# Substitutions in a minibinder against archaeal HisH

The target is the archaeal imidazole glycerol phosphate synthase subunit HisH.

Target sequence: MVKISIFDYGAGNIFSLQSSLQRNGAQVSIINDFEESSEVDGIVLPGVGNFDPAIISINKCKTGFSRFIEKNIPVLGICLGMEMLFEKSEEGQLAGLDIIEGEVLSLPKNLVKIPHIGWNSLEITDKKSKLFEGIPNKSWVYFVHSYYTKPKNSDIITSKSNYGVHIPASIEIDSIYCTQFHPEKSSTTGEKMIKNFINICKRSK

Starting binder sequence: SFLIYLRKLIRFYFRQRRKVRRALRDGVSLKEVKRRFLAAQDDLADELMASGEPGTEREMRAFDAVLDAVYDVIQEVYK

Modelled complex:
């Protein structure tokens, strides 16, 4: 059984995410310290909370997190969890984890309603994406975010969505997989993505 | 069914509209009302997901239309 840890920033409800992972065959543990974790097959950074508090929480155990990255343990970053991996964010004052080059910007309030809440379709831009295996182009997913990522290297973007700007909706680089949307709230498409991530973790063992 | 799903959305809309109007009467700030709405829509999304909804594009568009309608009520009430 695939062992996946969800990192709890202490910021809110991760029940939907935990339930989705469990339904799809993962043994789930919830952790607040990477230094206490046993060996795991994958890590999930959830999308609840605010940038600076979440950064503070992870920085307390940054060495443990870095070890998982160095071992190529698959990481799924959802919404805030995606944003934290960048160098910096307009949401906060603290530096990001700087795992991914680029920055996080506010959605253009003169063009769109903020936050971006609701269902939107995906333009899948990378046919080799492991997260999108078996998922058709133009599939609908659930967004709830006020900020979006701008990777310096656009080649890591695996899907986009149109909301005033072209939103990088997902990225894949090395063992890191991220979505701006919430797969745990994205109906059958999202359930398939969660299953694909579990399969990625299984194949990495 | 789609009709049962629509009734859930319509019930949510009227509940939120009532809450927004009461919040203005009670002196609640626009920022706090928006925060409350965000929390309420998140709870609705979780509740619907637990029931396997939405399952179609039509259901997804109906969900978004209701959210837009509540957002518009907030803007009108706090204008």
């Amino acid at each position: 059984m695939v062992k996946i840890s969800i990192f709890d920033y202490g910021a809110g409800n991760i029940f939907s995410l935990q339930s989705s992972l469990q339904r799809n065959g993962a043994q789930v543990s919830i952790i607040n310290d990477f230094e206490e974790s046993s060996e795991v097959d994958g890590i999930v950074l959830p999308g609840v909370g605010n940038f600076d508090p979440a950064i503070i929480s992870i920085n307390k155990c940054k060495t443990g997190f870095s070890r998982f990255i160095e071992k190529n343990i698959p990481v799924l970053g959802i919404c805030l969890g995606m944003e934290m991996l960048f160098e910096k964010s307009e949401e906060g004052q603290l530096a990001g984890l700087d795992i991914i080059e680029g920055e996080v910007l506010s959605l253009p309030k003169n063009l769109v309603k903020i936050p971006h809440i609701g269902w939107n379709s995906l333009e899948i831009t990378d046919k080799k994406s492991k997260l999108f295996e078996g998922i058709p182009n133009k599939s609908w997913v659930y967004f709830v975010h006020s900020y979006y990522t701008k990777p310096k290297n656009s080649d890591i973007i695996t899907s986009k969505s149109n909301y005033g700007v072209h939103i990088p909706a997902s990225i894949e680089i090395d063992s890191i997989y991220c979505t701006q949307f919430h797969p745990e709230k994205s109906s059958t498409t999202g359930e398939k993505m969660i299953k694909n991530f579990i399969n990625i973790c299984k194949r990495s063992k | 069914s789609f009709l049962i799903y629509l009734r859930k959305l319509i019930r949510f809309y009227f509940r939120q509209r009532r809450k927004v109007r009461r919040a203005l009467r009670d002196g609640v700030s626009l920022k706090e009302v928006k925060r409350r709405f965000l929390a309420a829509q998140d709870d609705l999304a979780d509740e619907l997901m637990a029931s396997g909804e939405p399952g179609t594009e039509r259901e997804m568009r109906a969900f978004d239309a209701v959210l837009d309608a509540v957002y518009d009520v907030i803007q009108e009430v706090y204008k």

All structures and binding outcomes here are computed predictions, and none has been measured.

## Asp68 to Glu

Changing binder Asp68 to Glu leaves the modelled interface about level with the start. Either acid forms a salt bridge with target Lys113, so this pairing seems to tolerate an extra methylene. The starting design remains the incumbent, meaning the best design so far.

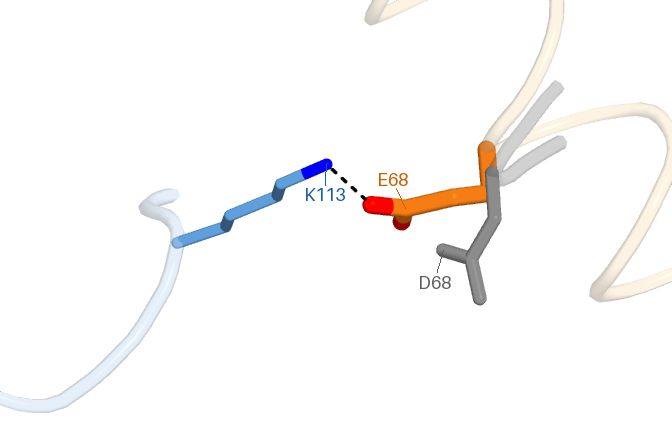
Asp68 to Glu beside target Lys113, with the old side chain gray, the new one orange and target residues blue. The close-ups each come from a single predicted structure, whose polar contacts are dashed; the discussion ignores those that don't recur across predictions.

## Asp42 to Glu, Met60 to Ile and Arg61 to Tyr

Together, Asp42 to Glu, Met60 to Ile and Arg61 to Tyr are predicted to destabilize the complex severely. In the incumbent, Asp42 pairs with target Lys185, Met60 lies against target Trp119 and Trp140, and Arg61 also touches that Trp140. The variant cannot be placed reliably on the target, and the blame cannot be divided among its substitutions.

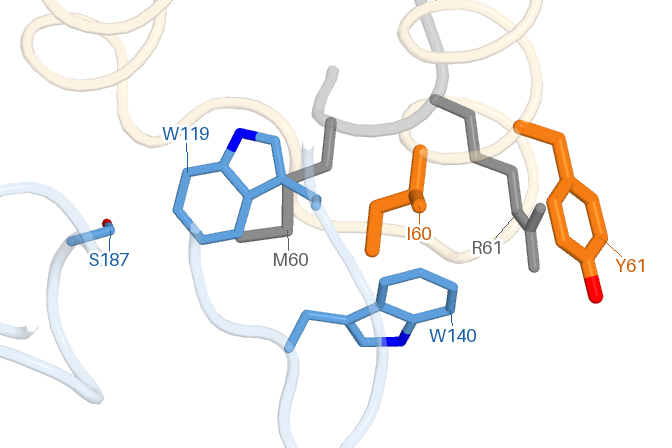
Met60 to Ile and Arg61 to Tyr, with target Trp119, Trp140 and Ser187.

## Met60 to Val

With Met60 to Val alone, the modelled interface deteriorates sharply. No dependable pose remains to inspect. Valine is short, branched at its beta carbon and less suited to helices, so it may fail to reach the target tryptophans as flexible methionine does.

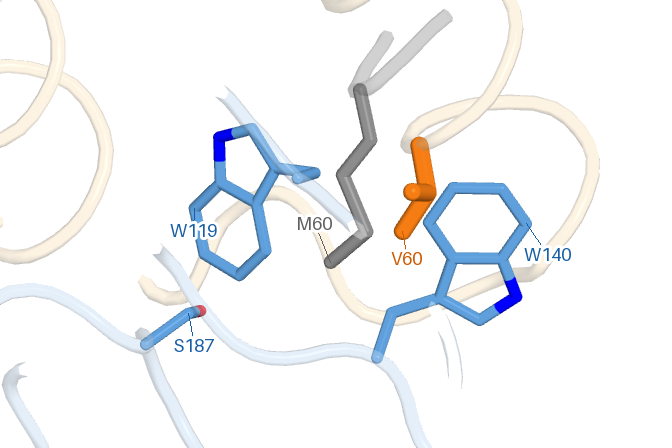
Met60 to Val near target Trp119, Trp140 and Ser187.

## Asp64 to Leu

Asp64 to Leu is predicted to destabilize the complex greatly. From the binder's third helix, aspartate rests against target Gly118 and Trp119 and hydrogen bonds to the latter's backbone. A leucine side chain cannot make that bond, which may be why the variant has no convincing bound arrangement.

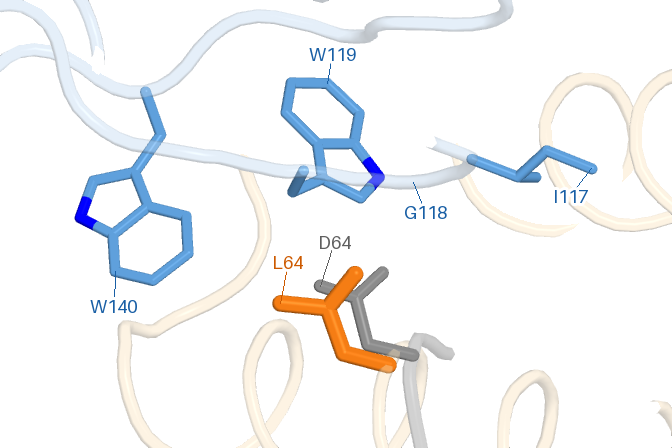
Asp64 to Leu with target Ile117, Gly118, Trp119 and Trp140.

## Gln41 to Ala, Asp42 to Leu and Asp64 to Asn

When Gln41 to Ala, Asp42 to Leu and Asp64 to Asn are combined, the modelled interface improves greatly. On the binder's second helix, Leu42 trades the salt bridge with target Lys185 for packing against target Val144, His182 and Lys185. Ala41 still touches target Ile117 and hydrogen bonds to target Tyr142 through its own backbone. Asn64 preserves the bond to the target's Trp119 backbone.

Nearby, binder Phe37, Leu38 and Ala45 gain contacts with target Ile117, Val144 and Lys185, respectively. Broader nonpolar packing is a plausible explanation, although this variant isolates no single substitution. All three carry forward in the new incumbent.

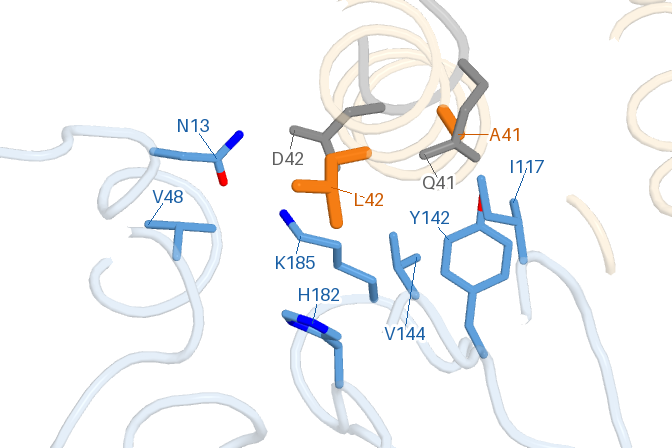
Asp42 to Leu and Gln41 to Ala, with target residues including Ile117, Tyr142, Val144, His182 and Lys185.

## Leu42 to His

Leu42 to His makes the modelled interface deteriorate. Histidine keeps target Val144 but loses His182 and Lys185, and binder Phe37, Ala41 and Ala45 also give up contacts. Binder Phe63 newly touches target Gly118, evidently without compensating. A flat, polar ring probably fits this patch less well than leucine.

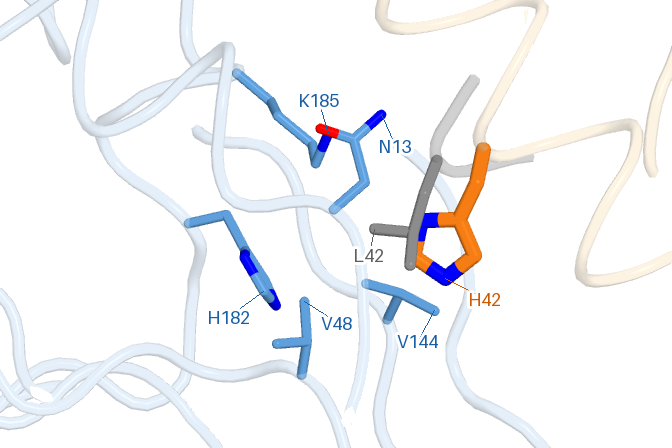
Leu42 to His among target Val48, Val144, His182 and Lys185.

## Asn64 to Val

The substitution Asn64 to Val is predicted to destabilize the complex strongly. Valine still sits against target Gly118 and Trp119, but the backbone hydrogen bond disappears, and binder Leu42 loses target His182. Since the local packing survives, the missing bond is the likelier cause: covering a polar backbone group without giving it a partner is generally costly.

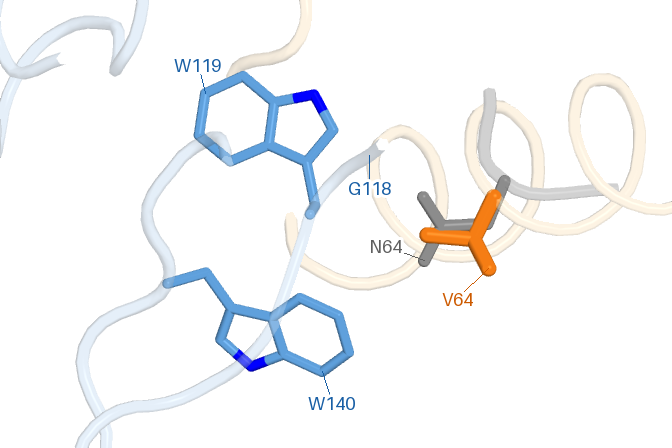
Asn64 to Val beside target Gly118, Trp119 and Trp140.

## Asn64 to Glu

After Asn64 to Glu, the modelled interface deteriorates drastically, and no reliable pose emerges. Glutamate can accept hydrogen bonds, but it is longer than aspartate or asparagine. Meeting the target's Trp119 backbone therefore seems to take a particular reach as well as polarity.

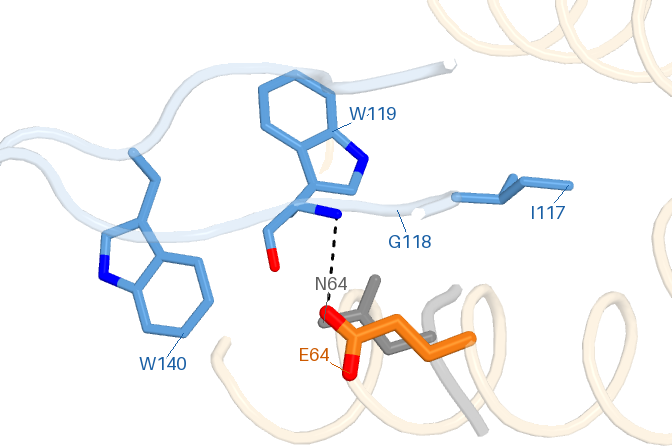
Asn64 to Glu near target Ile117, Gly118, Trp119 and Trp140.

## Met49 to Tyr, Asn64 to Phe and Tyr71 to Phe

Combining Met49 to Tyr, Asn64 to Phe and Tyr71 to Phe is predicted to destabilize the complex heavily. The incumbent's Met49 contacts target Glu184, Lys185, Ser187 and Glu191, while its Tyr71 leans on target Lys113. The variant's placement is too uncertain to read new contacts. Earlier results make the loss of Asn64 a suspect, but the other substitutions could contribute.

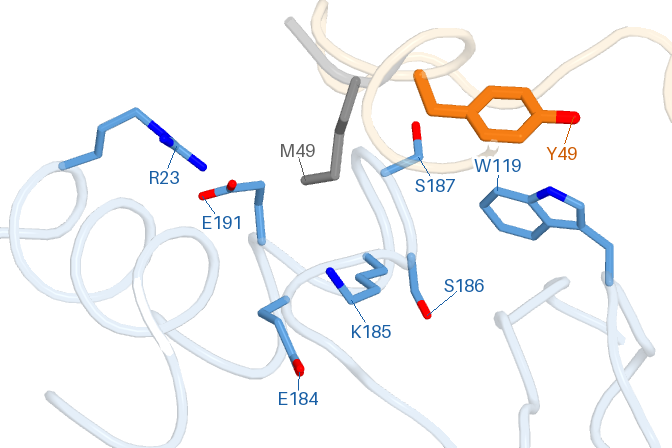
Met49 to Tyr, with target residues including Glu184, Lys185, Ser187 and Glu191.

## Met60 to Lys, Arg61 to Glu and Leu67 to Phe

With Met60 to Lys, Arg61 to Glu and Leu67 to Phe, predicted stability is essentially unchanged. Each position keeps its target partners: Trp119 and Trp140 for Lys60, Trp140 for Glu61, and Ile117 for Phe67. Binder Phe63 gains target Gly118, while binder Leu42 loses target His182.

Lysine's long, unbranched chain may stand in for methionine in a way valine cannot, though opposing effects could also be cancelling. These substitutions are not kept.

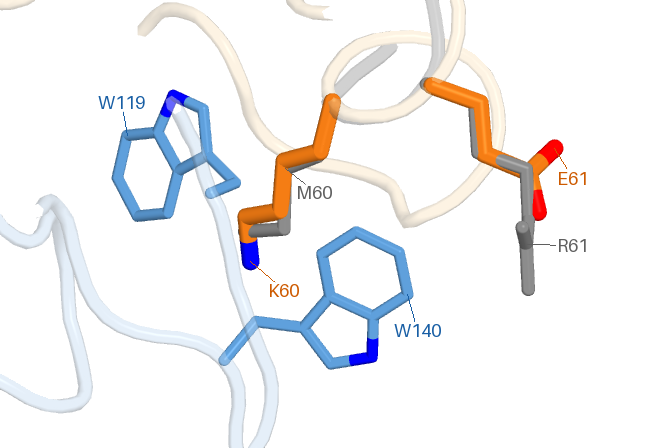
Met60 to Lys and Arg61 to Glu beside target Trp119 and Trp140.

## Ala45 to Ile, Asp46 to Thr and Met60 to Tyr

In the variant carrying Ala45 to Ile, Asp46 to Thr and Met60 to Tyr, the modelled interface deteriorates. Asp46 hydrogen bonds to target Ser16 and pairs with target Lys185, whereas threonine only grazes them. Ile45 keeps target Tyr142 but exchanges Lys185 for Trp119, and Tyr60 retains the target tryptophans. Binder Leu42 and Met49 lose target His182 and Ser187, respectively. Removing Asp46's polar interactions may matter, but that effect is not isolated.

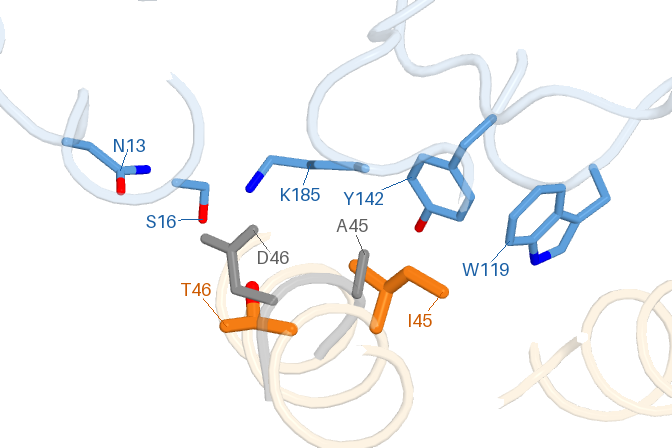
Ala45 to Ile and Asp46 to Thr, with target Ser16, Trp119, Tyr142 and Lys185.

## Pro54 to Ser

Changing Pro54 to Ser is predicted to destabilize the complex severely. This binder loop proline rests on target Trp119, and its backbone hydrogen bonds to target Ser187. Serine holds no consistent contact with the target. The ring probably provides both a packing surface and the rigidity that positions the loop.

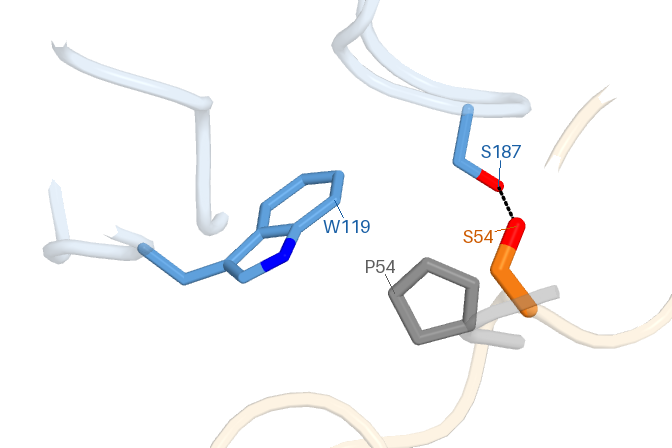
Pro54 to Ser next to target Trp119 and Ser187.

## Asp68 to Lys

With Asp68 to Lys, the modelled interface deteriorates. The salt bridge to target Lys113 gives way to positive charges sitting close together. Given that glutamate is tolerated here, charge appears to matter more than exact length.

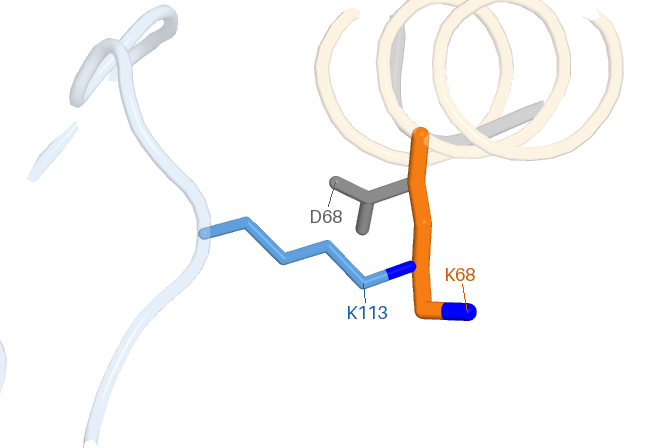
Asp68 to Lys alongside target Lys113.

## Asn64 to Phe

On its own, Asn64 to Phe is predicted to destabilize the complex greatly. There is no trustworthy pose, but the ring cannot replace the hydrogen bond to target Trp119 and may crowd target Gly118. This substitution could account for the earlier result with Tyr49 and Phe71, whose own effects remain unknown.

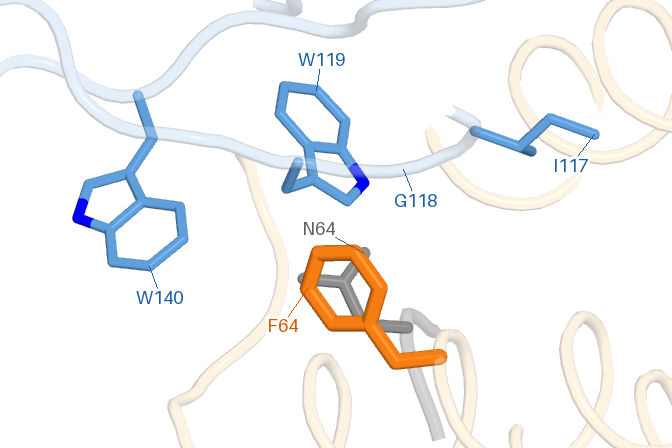
Asn64 to Phe with target Ile117, Gly118, Trp119 and Trp140.

## Met49 to Gln

Met49 to Gln is predicted to stabilize the complex. Methionine only packs against target Glu184, Lys185, Ser187 and Glu191. Glutamine keeps the Lys185 contact and hydrogen bonds to the target backbone at Glu184 and Ser187. An amide of similar reach apparently suits this polar loop better than a thioether. Gln49 joins the incumbent.

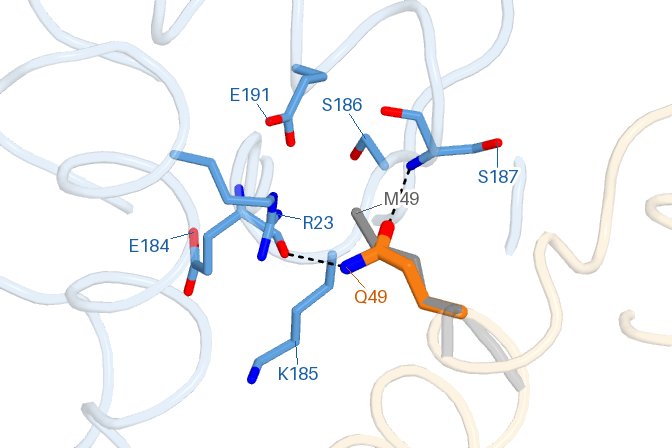
Met49 to Gln beside target Glu184, Lys185, Ser186, Ser187 and Glu191.

## Leu42 to Asp

When Leu42 is changed back to Asp, the modelled interface deteriorates. Leucine's packing against target Val48, Val144, His182 and Lys185 is replaced by a hydrogen bond to target Tyr142. Binder Lys34 also loses its bond to the target's Ile114 backbone, and binder Phe37 and Leu38 lose target Ile117 and Val144, respectively.

This reversal isolates a benefit of Leu42, probably from nonpolar packing, without showing that it explains the whole earlier gain. Leucine stays.

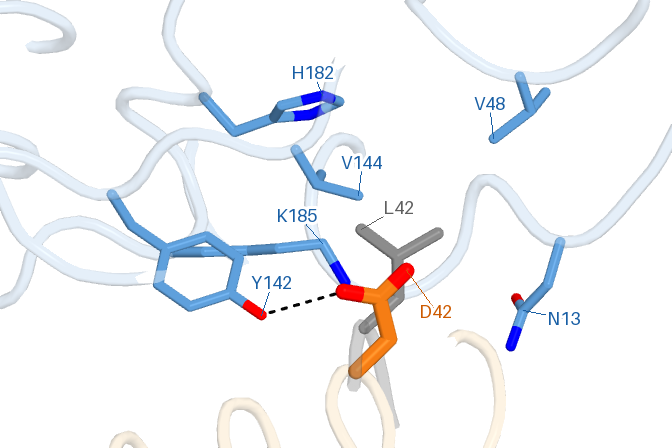
Leu42 to Asp among target Val48, Tyr142, Val144, His182 and Lys185.

## Leu38 to Met

With Leu38 to Met, the modelled interface improves. Both side chains reach from the second helix to target Pro115 and Val144, but methionine touches target His145 in place of Ile117. Its flexible chain may follow this surface more closely, though the exchange of contacts does not settle the reason. Met38 is carried forward.

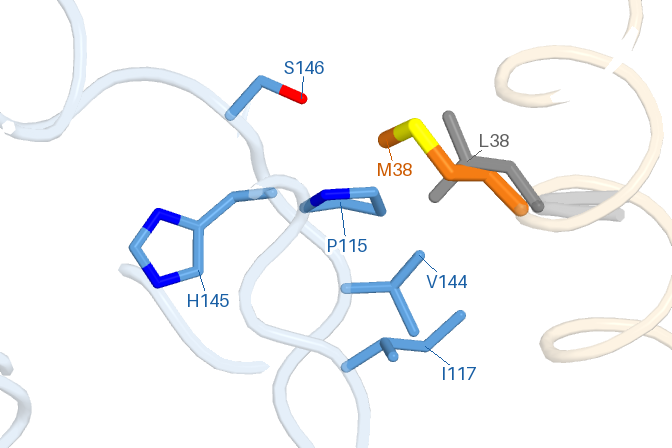
Leu38 to Met with target Pro115, Ile117, Val144, His145 and Ser146.

## Lys34 to Arg

Lys34 to Arg leaves predicted stability about the same. Lysine hydrogen bonds to the backbone of target Ile114, while arginine only brushes that residue, suggesting that this bond contributes little. The incumbent keeps Lys34.

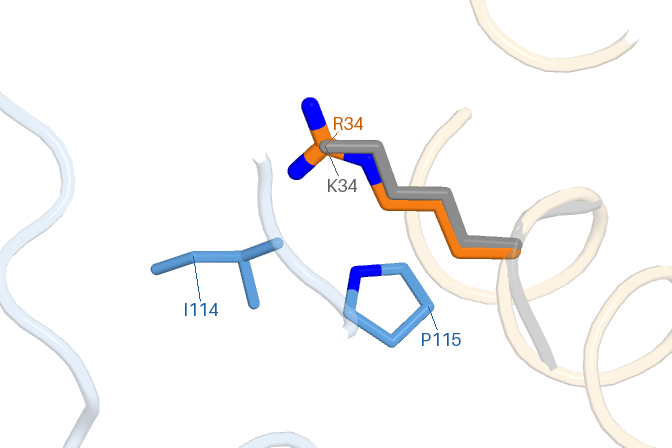
Lys34 to Arg near target Ile114 and Pro115.

## The overall design and what HisH favors

The best design of the series carries Leu38 to Met, Gln41 to Ala, Asp42 to Leu, Met49 to Gln and Asp64 to Asn. Its modelled interface improves greatly over the start and is predicted with confidence.

Final binder sequence: SFLIYLRKLIRFYFRQRRKVRRALRDGVSLKEVKRRFMAAALDLADELQASGEPGTEREMRAFNAVLDAVYDVIQEVYK

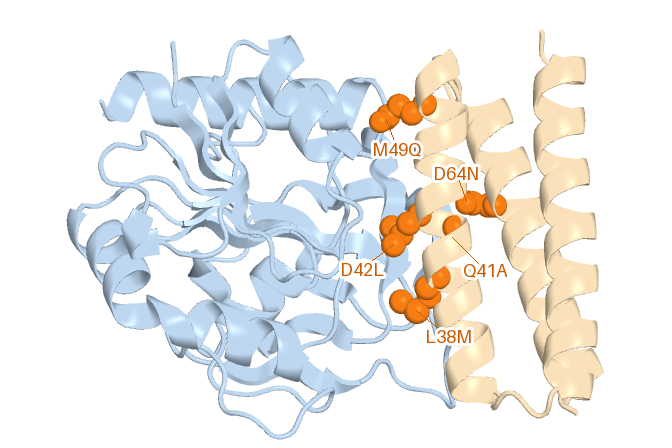
The whole final complex, with the target pale blue, the binder pale orange and side chains that differ from the start as orange spheres.

On the binder's second helix, the predictions favor nonpolar side chains around target Val144, with methionine at 38 and leucine at 42. Toward the target's Glu184 to Ser187 loop they favor glutamine at 49, which bonds to the backbone. Asp46 is worth retaining beside target Lys185, although its only replacement comes with other substitutions.

Around target Trp119, the predictions favor proline at binder position 54, a long side chain such as methionine at 60, and a short hydrogen-bonding residue at 64. Both asparagine and aspartate make that bond, and no variant compares them alone. Binder position 68 suits either acid opposite target Lys113.

The binder choices predicted to cost most are nonpolar residues or glutamate at 64, valine at 60 and serine at 54. Histidine or aspartate at 42 and lysine at 68 carry smaller predicted penalties and are also best avoided.